# Designing a nanobody against the Jg16978 protein

An isoleucine stood at the heart of this site, on a loop near the end of the target chain, where side chains from both the nanobody's framework and its binding loops gathered around it. The target was the Jg16978 protein of Pararge aegeria aegeria, or possibly one domain of it.

Target sequence: MVNYCCIPGCSRNSRIHKHLNFYSLPKQKHRQKQWLKLACRDDLLDKDMDKLRKTLRFCSRHFPPNTIVNRHLTQEALPSKSLPGSIDEGK

Starting nanobody: QVQLVETGGGLVQTGGSLRLSCKASGRTDGVFMVGWFRQAPGKERDFVAKIRVFLGYTTYADSVKGRFTISRDNASNMVYLLMNNLKPEDTAVYYCAARAPIPIHGNPRYLKNYWGQGTQVTVSS

A model of the two together, with the target as the first chain:
């Protein structure tokens, strides 16, 4: 099964980008919402989180290197890098 | 893939009000943000307001904060800009914009702003 990054504008997937890891939503509900908001996936906030944990993936490109240890995320990791730009940024 | 049509522009006196409407059609299921921009003659296009599609979180330019309100109707794919206490310096062509991935289905690769054709707002003294 090919994992695709859920962050809008990120085209990475596990078939092509074999050097990347693809992470599921964290177990804690408050962190799940935090990640979805950072990813501009507010459309998913009212969906079944248990189902999303099984299907939704975030590639390692979006995590600061100091939050990745031996390919595992630290407990405080956030998908805070390389996020989608806002409608009023850049053009 | 996304078409936007603005309506509601016109001529209004200083202190008056207008409500602009933006209808989105086409492949709108990927749109995650909608905004209003304006461009006065001889000036660059300026940000006015934006709204996150699902949560309704809003942000305004300082020059319109407290006077303008952006809102969205999920059922109709309509976004509105209520403009109160209008001033001559609000005179501009107002554009609706939507931000969405391309391609929309599957796994998004690129982000694009889609623009409407604009609607003229003129505030007389």
């Amino acid at each position: 099964m090919v994992n695709y990054c859920c962050i809008p504008g990120c085209s990475r997937n596990s078939r092509i980008h074999k050097h990347l890891n693809f992470y599921s939503l964290p177990k804690q509900k408050h962190r799940q919402k935090q990640w979805l908001k950072l990813a501009c996936r507010d459309d998913l906030l009212d969906k079944d989180m248990d189902k999303l944990r099984k299907t939704l993936r975030f590639c390692s490109r979006h995590f600061p290197p100091n939050t990745i240890v031996n390919r595992h995320l630290t407990q405080e990791a956030l998908p805070s890098k390389s996020l989608p730009g806002s409608i009023d940024e850049g053009k | 893939q996304v078409q936007l049509v603005e309506t509601g522009g016109g001529l209004v006196q200083t202190g008056g009000s207008l409500r602009l409407s933006c209808k989105a059609s086409g492949r709108t299921d990927g749109v995650f943000m909608v905004g209003w921009f304006r461009q006065a003659p001889g000036k660059e296009r300026d940000f006015v307001a934006k709204i996150r599609v699902f949560l309704g979180y809003t942000t305004y330019a300082d020059s319109v904060k407290g006077r303008f309100t952006i809102s969205r109707d999920n059922a109709s794919n309509m976004v509105y800009l209520l403009m109160n206490n209008l001033k001559p310096e609000d005179t501009a062509v107002y554009y609706c914009a939507a931000r969405a991935p391309i391609p929309i289905h599957g796994n998004p690769r690129y982000l694009k702003n889609y623009w409407g054709q604009g609607t003229q707002v003129t505030v007389s003294s």

All structures and outcomes here were computed, not measured. Numbering runs sequentially along each chain, with no antibody scheme.

That isoleucine was the target's Ile87, flanked by Ser86 and Asp88. The site also took in the target's loop around Pro8 and the stretch from Lys37 to Asp42. A script made each design by editing the best nanobody so far, called the parent, against which it was then compared.

## 1. Positions 33, 55 and 99

The edits p.Met33Trp, p.Leu55Gly and p.Arg99Ile were together predicted to be very harmful. In the parent, Met33 (CDR1) and Arg99 (CDR3) lay against the target's Ser86 and Ile87, and Arg99 hydrogen-bonded to the target's Gly85 backbone. Leu55 (CDR2) touched the target's Lys37. No reliable complex emerged, but tryptophan may have crowded the loop, while isoleucine could not supply arginine's side-chain bond.

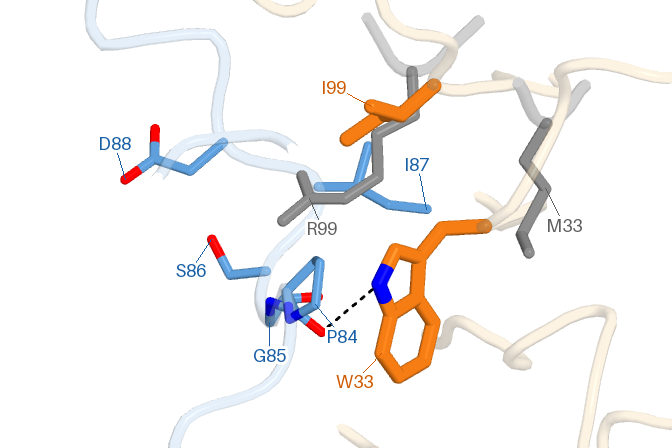
The edits p.Arg99Ile and p.Met33Trp beside target residues Pro84 to Asp88, with old side chains gray, new ones orange and the target blue. Each close-up shows one of several predicted models, with close polar atoms joined by dashes; the description keeps to bonds found in a majority of the models.

## 2. Positions 52 and 54

With p.Arg52Glu and p.Phe54Met, both in CDR2, the modelled interaction got much weaker. Arg52 had touched the target's Cys40 and formed a salt bridge with its Asp42, against which Phe54 also rested. The new arrangement was uncertain, though putting one acid opposite another plausibly turned attraction into repulsion.

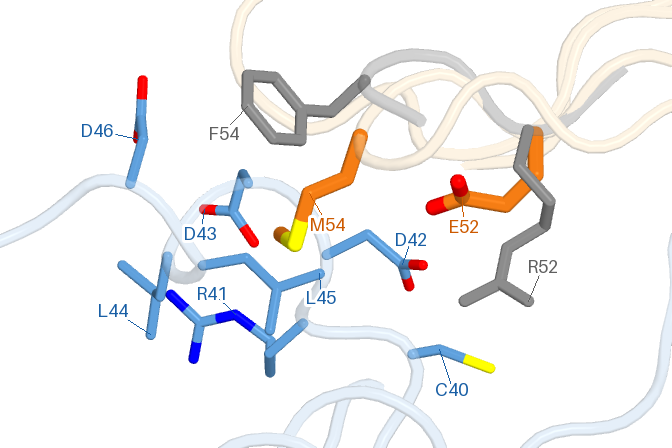
The edits p.Arg52Glu and p.Phe54Met, laid onto the parent's pose, near target residues Cys40 to Asp46.

## 3. Positions 33, 105 and 111

Combining p.Met33Glu, p.His105Tyr and p.Leu111Ile gave a better predicted binder. Glu33 kept methionine's contacts and added hydrogen bonds to the target's Ser86 and Ile87 backbone, suggesting that this loop suited a polar partner. In CDR3, Ile111 retained the target's Pro8 and Pro84 but lost its Gly9, and position 105 still made no lasting contact.

Elsewhere, binder Phe54 reached the target's Leu45, binder Arg52 left the target's Cys40, and binder Asn113 lost its bond to the target's Ile87 backbone. All three edits were carried forward.

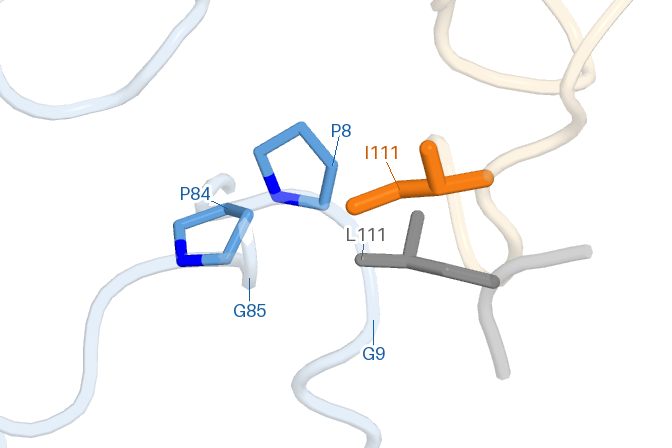
The edit p.Leu111Ile near the target's Pro8, Gly9, Pro84 and Gly85.

## 4. Positions 32, 105 and 113

The set p.Phe32Lys, p.Tyr105Asp and p.Asn113Leu was predicted to be severely damaging. Phe32 in CDR1 had rested on the target's Cys40, whereas Tyr105 had no stable partner and Asn113 only grazed the target's Ile87. The complex could not be modelled with confidence. Replacing a hydrophobic ring with a charged chain was one likely cost.

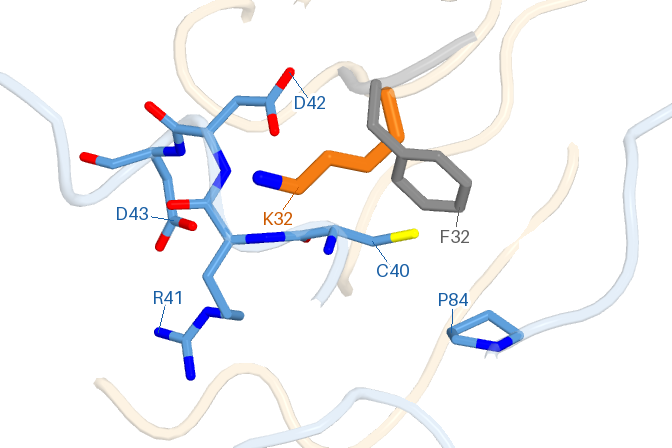
The edit p.Phe32Lys, laid onto the parent's pose, near target residues Cys40 to Asp43 and Pro84.

## 5. Positions 33 and 109

A far poorer predicted binder came from p.Glu33Lys and p.Arg109Thr. Glu33 had hydrogen-bonded to the target's Ser86 and Ile87, while Arg109 in CDR3 only brushed the target's Gly9. No dependable pose was found, but lysine's side chain donates hydrogen bonds and presumably could not replace an acceptor.

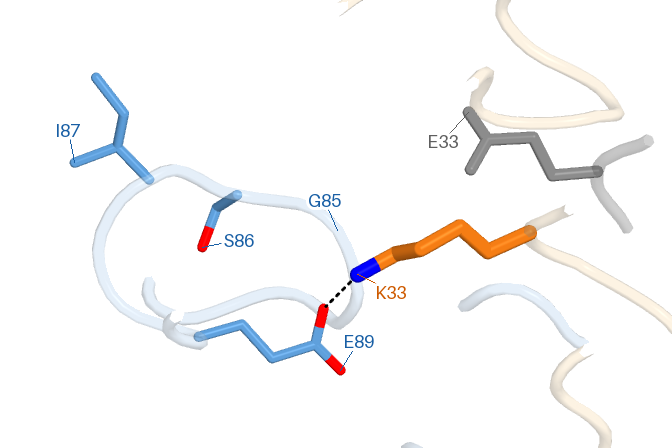
The edit p.Glu33Lys beside the target's Gly85, Ser86, Ile87 and Glu89.

## 6. Positions 52 and 109

After p.Arg52Met and p.Arg109Ser, the modelled interaction weakened sharply. In this parent, Arg52 hydrogen-bonded to the target's Lys37 backbone, which methionine's side chain could not do. Arg109 had little contact to lose, although removing both positive charges may have mattered near the target's acids. The placement of the binder remained unresolved.

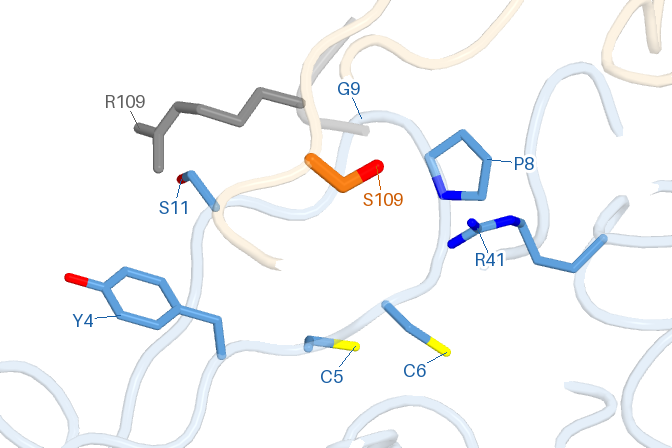
The edit p.Arg109Ser near the target's Cys6, Pro8, Gly9 and Arg41.

## 7. Positions 106 and 113

The CDR3 edits p.Gly106Lys and p.Asn113Arg were predicted to be harmful. Where glycine had skimmed the target's Arg41, Lys106 bonded to it through its own backbone. Position 113 traded faint contact with the target's Ile87 for faint contact with its Gly90. Meanwhile binder Glu33 lost its hydrogen bonds to the target's Ser86 and Ile87, which perhaps outweighed the gain.

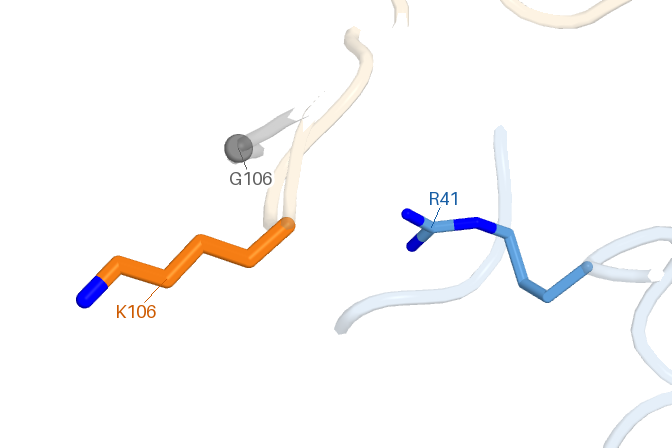
The edit p.Gly106Lys beside the target's Arg41.

## 8. Positions 30 and 33

Pairing p.Gly30Ser with p.Glu33Arg in CDR1 produced a much poorer predicted binder. Gly30 had been only marginally in touch with the target's Asp43. Arginine, like lysine earlier, reversed the charge facing the target's Ser86 and Ile87, and again no trustworthy complex resulted. Both designs fitted a need for an acceptor there, although each carried another edit.

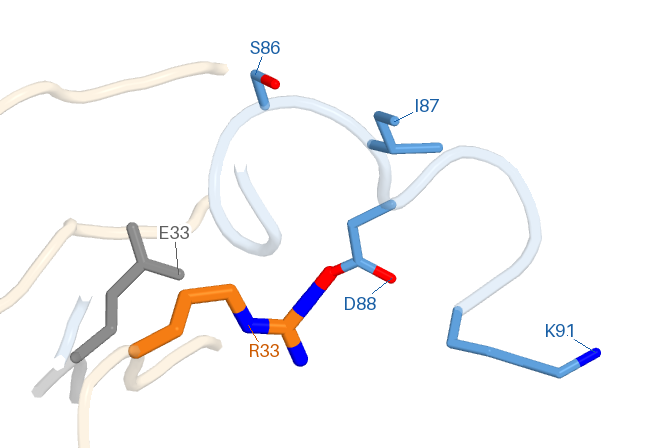
The edit p.Glu33Arg near the target's Ser86, Ile87, Asp88 and Lys91.

## 9. Positions 54 and 104

With p.Phe54Leu and p.Ile104Asp, the modelled interaction got much stronger. Leu54 kept phenylalanine's contacts with the target's Lys37 and Asp42 but gave up its Leu45. In CDR3, Ile104 had grazed the target's Asp43, and Asp104 had no regular partner.

These local changes did not explain the gain. However, binder Asn107 now met the target's Cys6 and hydrogen-bonded to its Arg41, so CDR3 may have settled more favorably. This design became the parent.

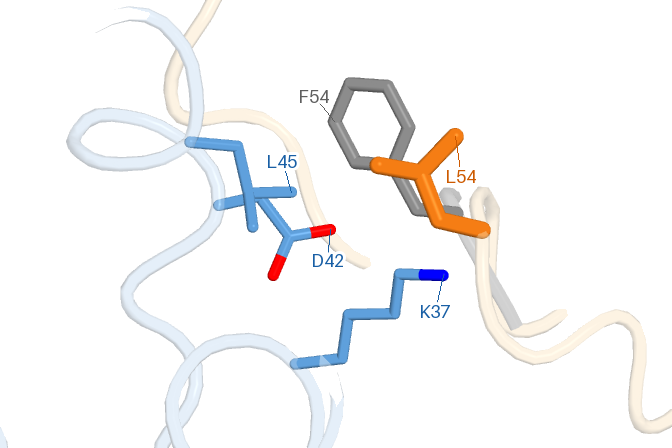
The edit p.Phe54Leu beside the target's Lys37, Asp42 and Leu45.

## 10. Positions 31 and 107

The pair p.Val31Ile and p.Asn107Thr was predicted to be advantageous. Ile31 in CDR1, like valine, only skimmed the target's Asp42. Thr107 preserved asparagine's hydrogen bond to the target's Cys5 backbone and its contact with Cys6, but dropped the bond to the target's Arg41. Binder Arg52 gained a bond to the target's Leu38 backbone. Threonine's compact, branched side chain may have fitted well, though neither edit was tested alone. Both were kept.

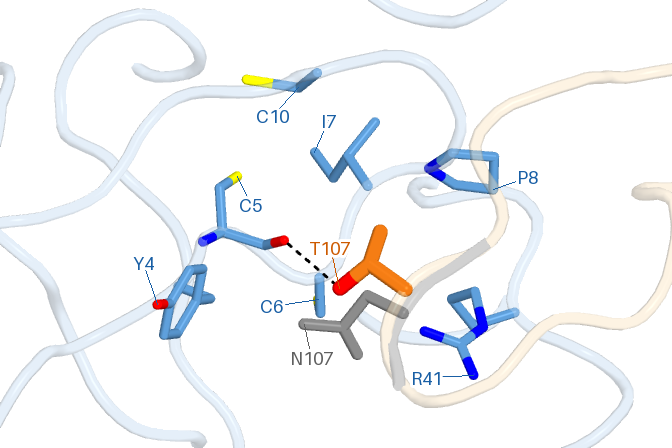
The edit p.Asn107Thr near the target's Cys5, Cys6 and Arg41.

## 11. Positions 32 and 34

Introducing p.Phe32Gln and p.Val34Leu in CDR1 was predicted to be highly damaging. Gln32 still touched the target's Cys40 and added a bond to its Lys37 backbone, while position 34 stayed at the fringe of the target's Ile87.

But the binder shifted. Its Arg52 left the target's Lys37 backbone for Leu83 and Pro84, its Glu33 lost the bond to the target's Ser86, and its Asp29 lost a backbone bond to the target's Asp43. The phenyl ring may have helped hold the original orientation.

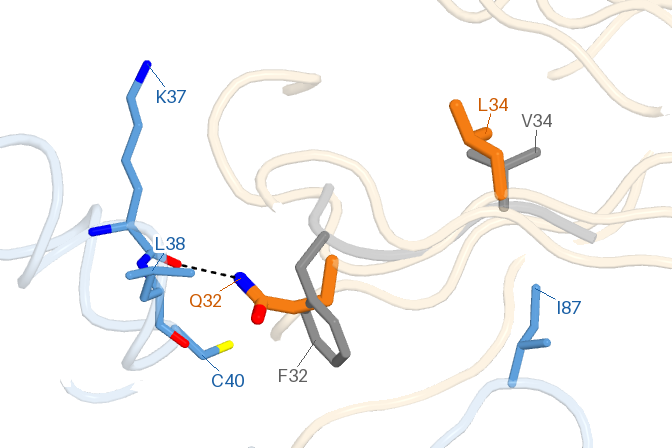
The edits p.Phe32Gln and p.Val34Leu, with the parent laid onto the new pose, near the target's Lys37, Leu38, Cys40 and Ile87.

## 12. Positions 32 and 55

When p.Phe32Gln came with p.Leu55Gly, the modelled interaction again became far weaker. Phe32 had covered the target's Cys40, and Leu55 had leaned on its Lys37 and Leu38. No convincing arrangement emerged, possibly because hydrophobic contact was stripped from both places at once.

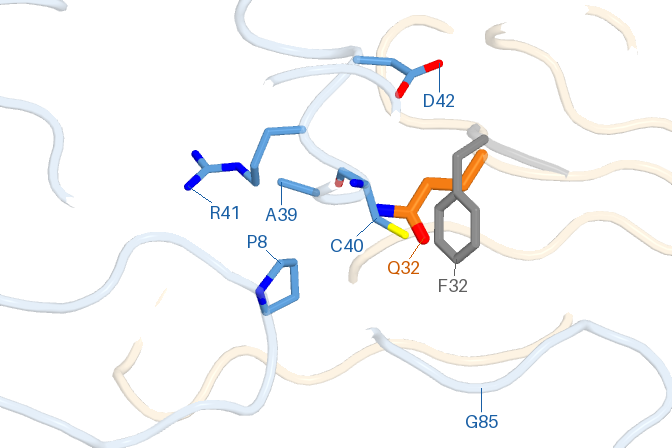
The edit p.Phe32Gln, laid onto the parent's pose, near target residues Ala39 to Asp42.

## 13. Positions 56 and 106

The design carrying p.Gly56Ser and p.Gly106Tyr was a much poorer predicted binder. Position 56 in CDR2 had no persistent contact before or after. Tyr106 went beyond glycine's light touch, bonding through its backbone to the target's Arg41 and reaching the target's Leu52 and Leu56.

Yet binder Asp29, Arg52 and Thr107 lost their bonds to the backbone of the target's Asp43, Leu38 and Cys5, respectively. As with lysine, a large side chain at 106 may have made new contacts at the expense of established ones.

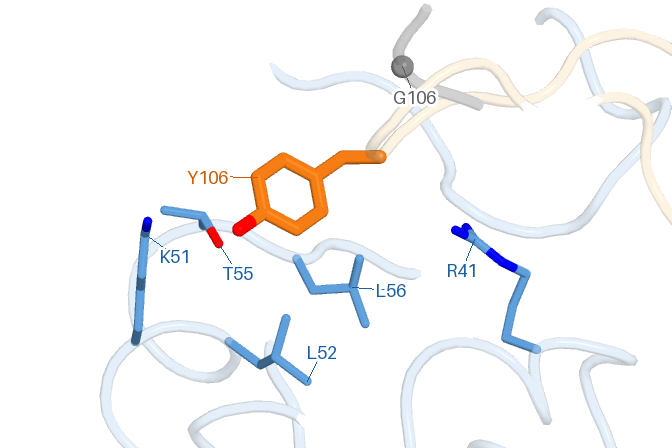
The edit p.Gly106Tyr near the target's Arg41, Leu52 and Leu56.

## 14. Positions 29 and 107

Though modest in size, p.Asp29Ser and p.Thr107Ser were predicted to be very harmful. Ser29 in CDR1 kept the backbone bond to the target's Asp43. Ser107 lost threonine's bond to the target's Cys5 and only brushed its Cys6, suggesting that a hydroxyl needed more bulk behind it. Binder Arg109 took over Pro108's backbone bond to the target's Gly9, while binder Arg52 and Asn113 lost bonds to the target's Leu38 and Ile87.

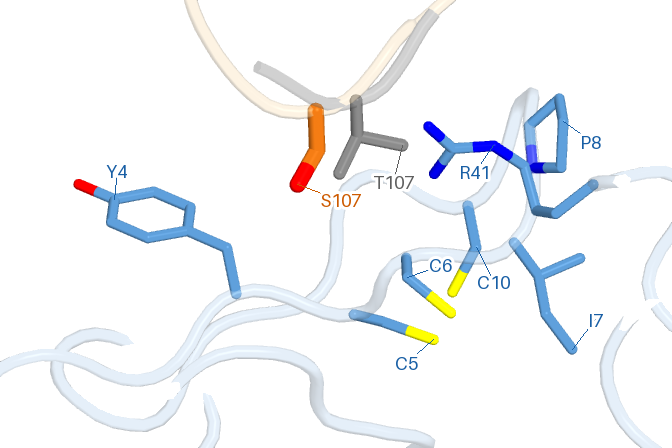
The edit p.Thr107Ser near the target's Tyr4, Cys5 and Cys6.

## 15. Positions 30, 34 and 106

Together, p.Gly30Asn, p.Val34Leu and p.Gly106Tyr made the modelled interaction much weaker. The original residues had only grazed the target's Asp43, Ile87 and Arg41, respectively, and the variant could not be placed reliably. Contacts did not explain this, but replacing glycines can restrict the shapes a loop adopts.

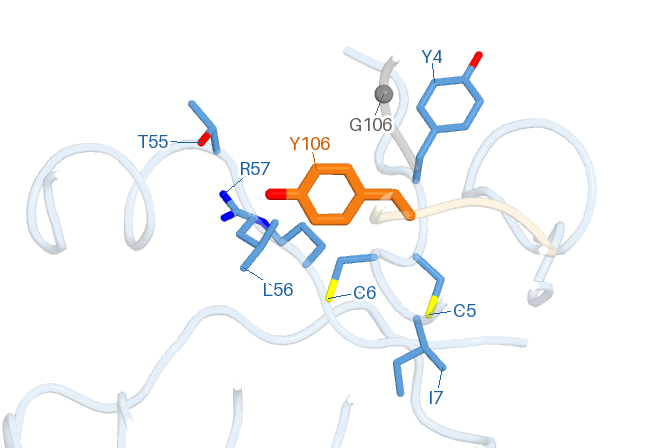
The edit p.Gly106Tyr, laid onto the parent's pose, near target residues Tyr4 to Ile7 and Thr55 to Arg57.

## 16. Positions 29 and 109

The edits p.Asp29Asn and p.Arg109Phe were predicted to be strongly damaging. Asn29 lost the backbone bond to the target's Asp43. Phe109, unlike arginine, lay against the target's Cys6 and made a backbone bond with its Gly9. Binder Thr107 lost its hold on the target's Cys5 and Cys6, as though the ring had displaced it, and binder Asn113 lost its bond to the target's Ile87.

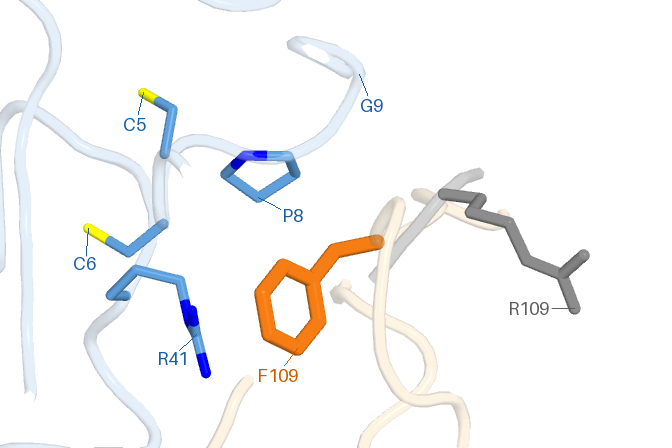
The edit p.Arg109Phe near the target's Cys5, Cys6, Pro8 and Gly9.

## What this target wants from a binder

Design 10 was the best overall, a far better predicted binder than the start, with a confidently modelled interface. It carried p.Val31Ile, p.Met33Glu, p.Phe54Leu, p.Ile104Asp, p.His105Tyr, p.Asn107Thr and p.Leu111Ile.

Final nanobody: QVQLVETGGGLVQTGGSLRLSCKASGRTDGIFEVGWFRQAPGKERDFVAKIRVLLGYTTYADSVKGRFTISRDNASNMVYLLMNNLKPEDTAVYYCAARAPIPDYGTPRYIKNYWGQGTQVTVSS

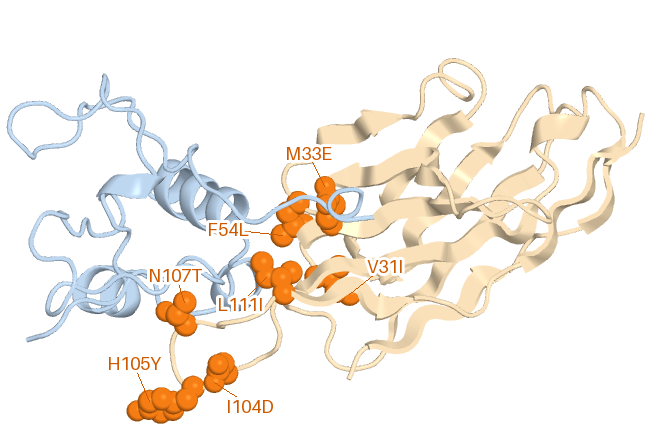
The final complex, with the target pale blue, the binder pale orange and the side chains that differ from the start as orange spheres.

Every design combined edits, so preferences at single positions remained inferences. At the target's Ser86 to Asp88, the predictions favored an acceptor, glutamate, at binder position 33. Around it, binder Phe37, Phe47 and Ala97 supplied nonpolar contact, Lys50 formed a salt bridge with the target's Asp88, and Arg99 and Asn113 bonded to the target's backbone.

Along the target's Lys37 to Asp42, they favored a phenyl ring at binder position 32, arginine as a hydrogen-bond donor at 52, and leucines at 54 and 55. Near the target's Cys5, Cys6 and Pro8, they favored threonine at binder position 107 and a branched hydrophobic side chain at 111.

The predictions argued against positive charge at binder position 33, polar replacements for Phe32, bulk at Gly106, and giving up Arg52 or Leu55. Even the lightly engaged binder Gly30 and Arg109 were never replaced to predicted advantage. Above all, they disfavored new contacts that cost the existing hydrogen bonds to the target's backbone.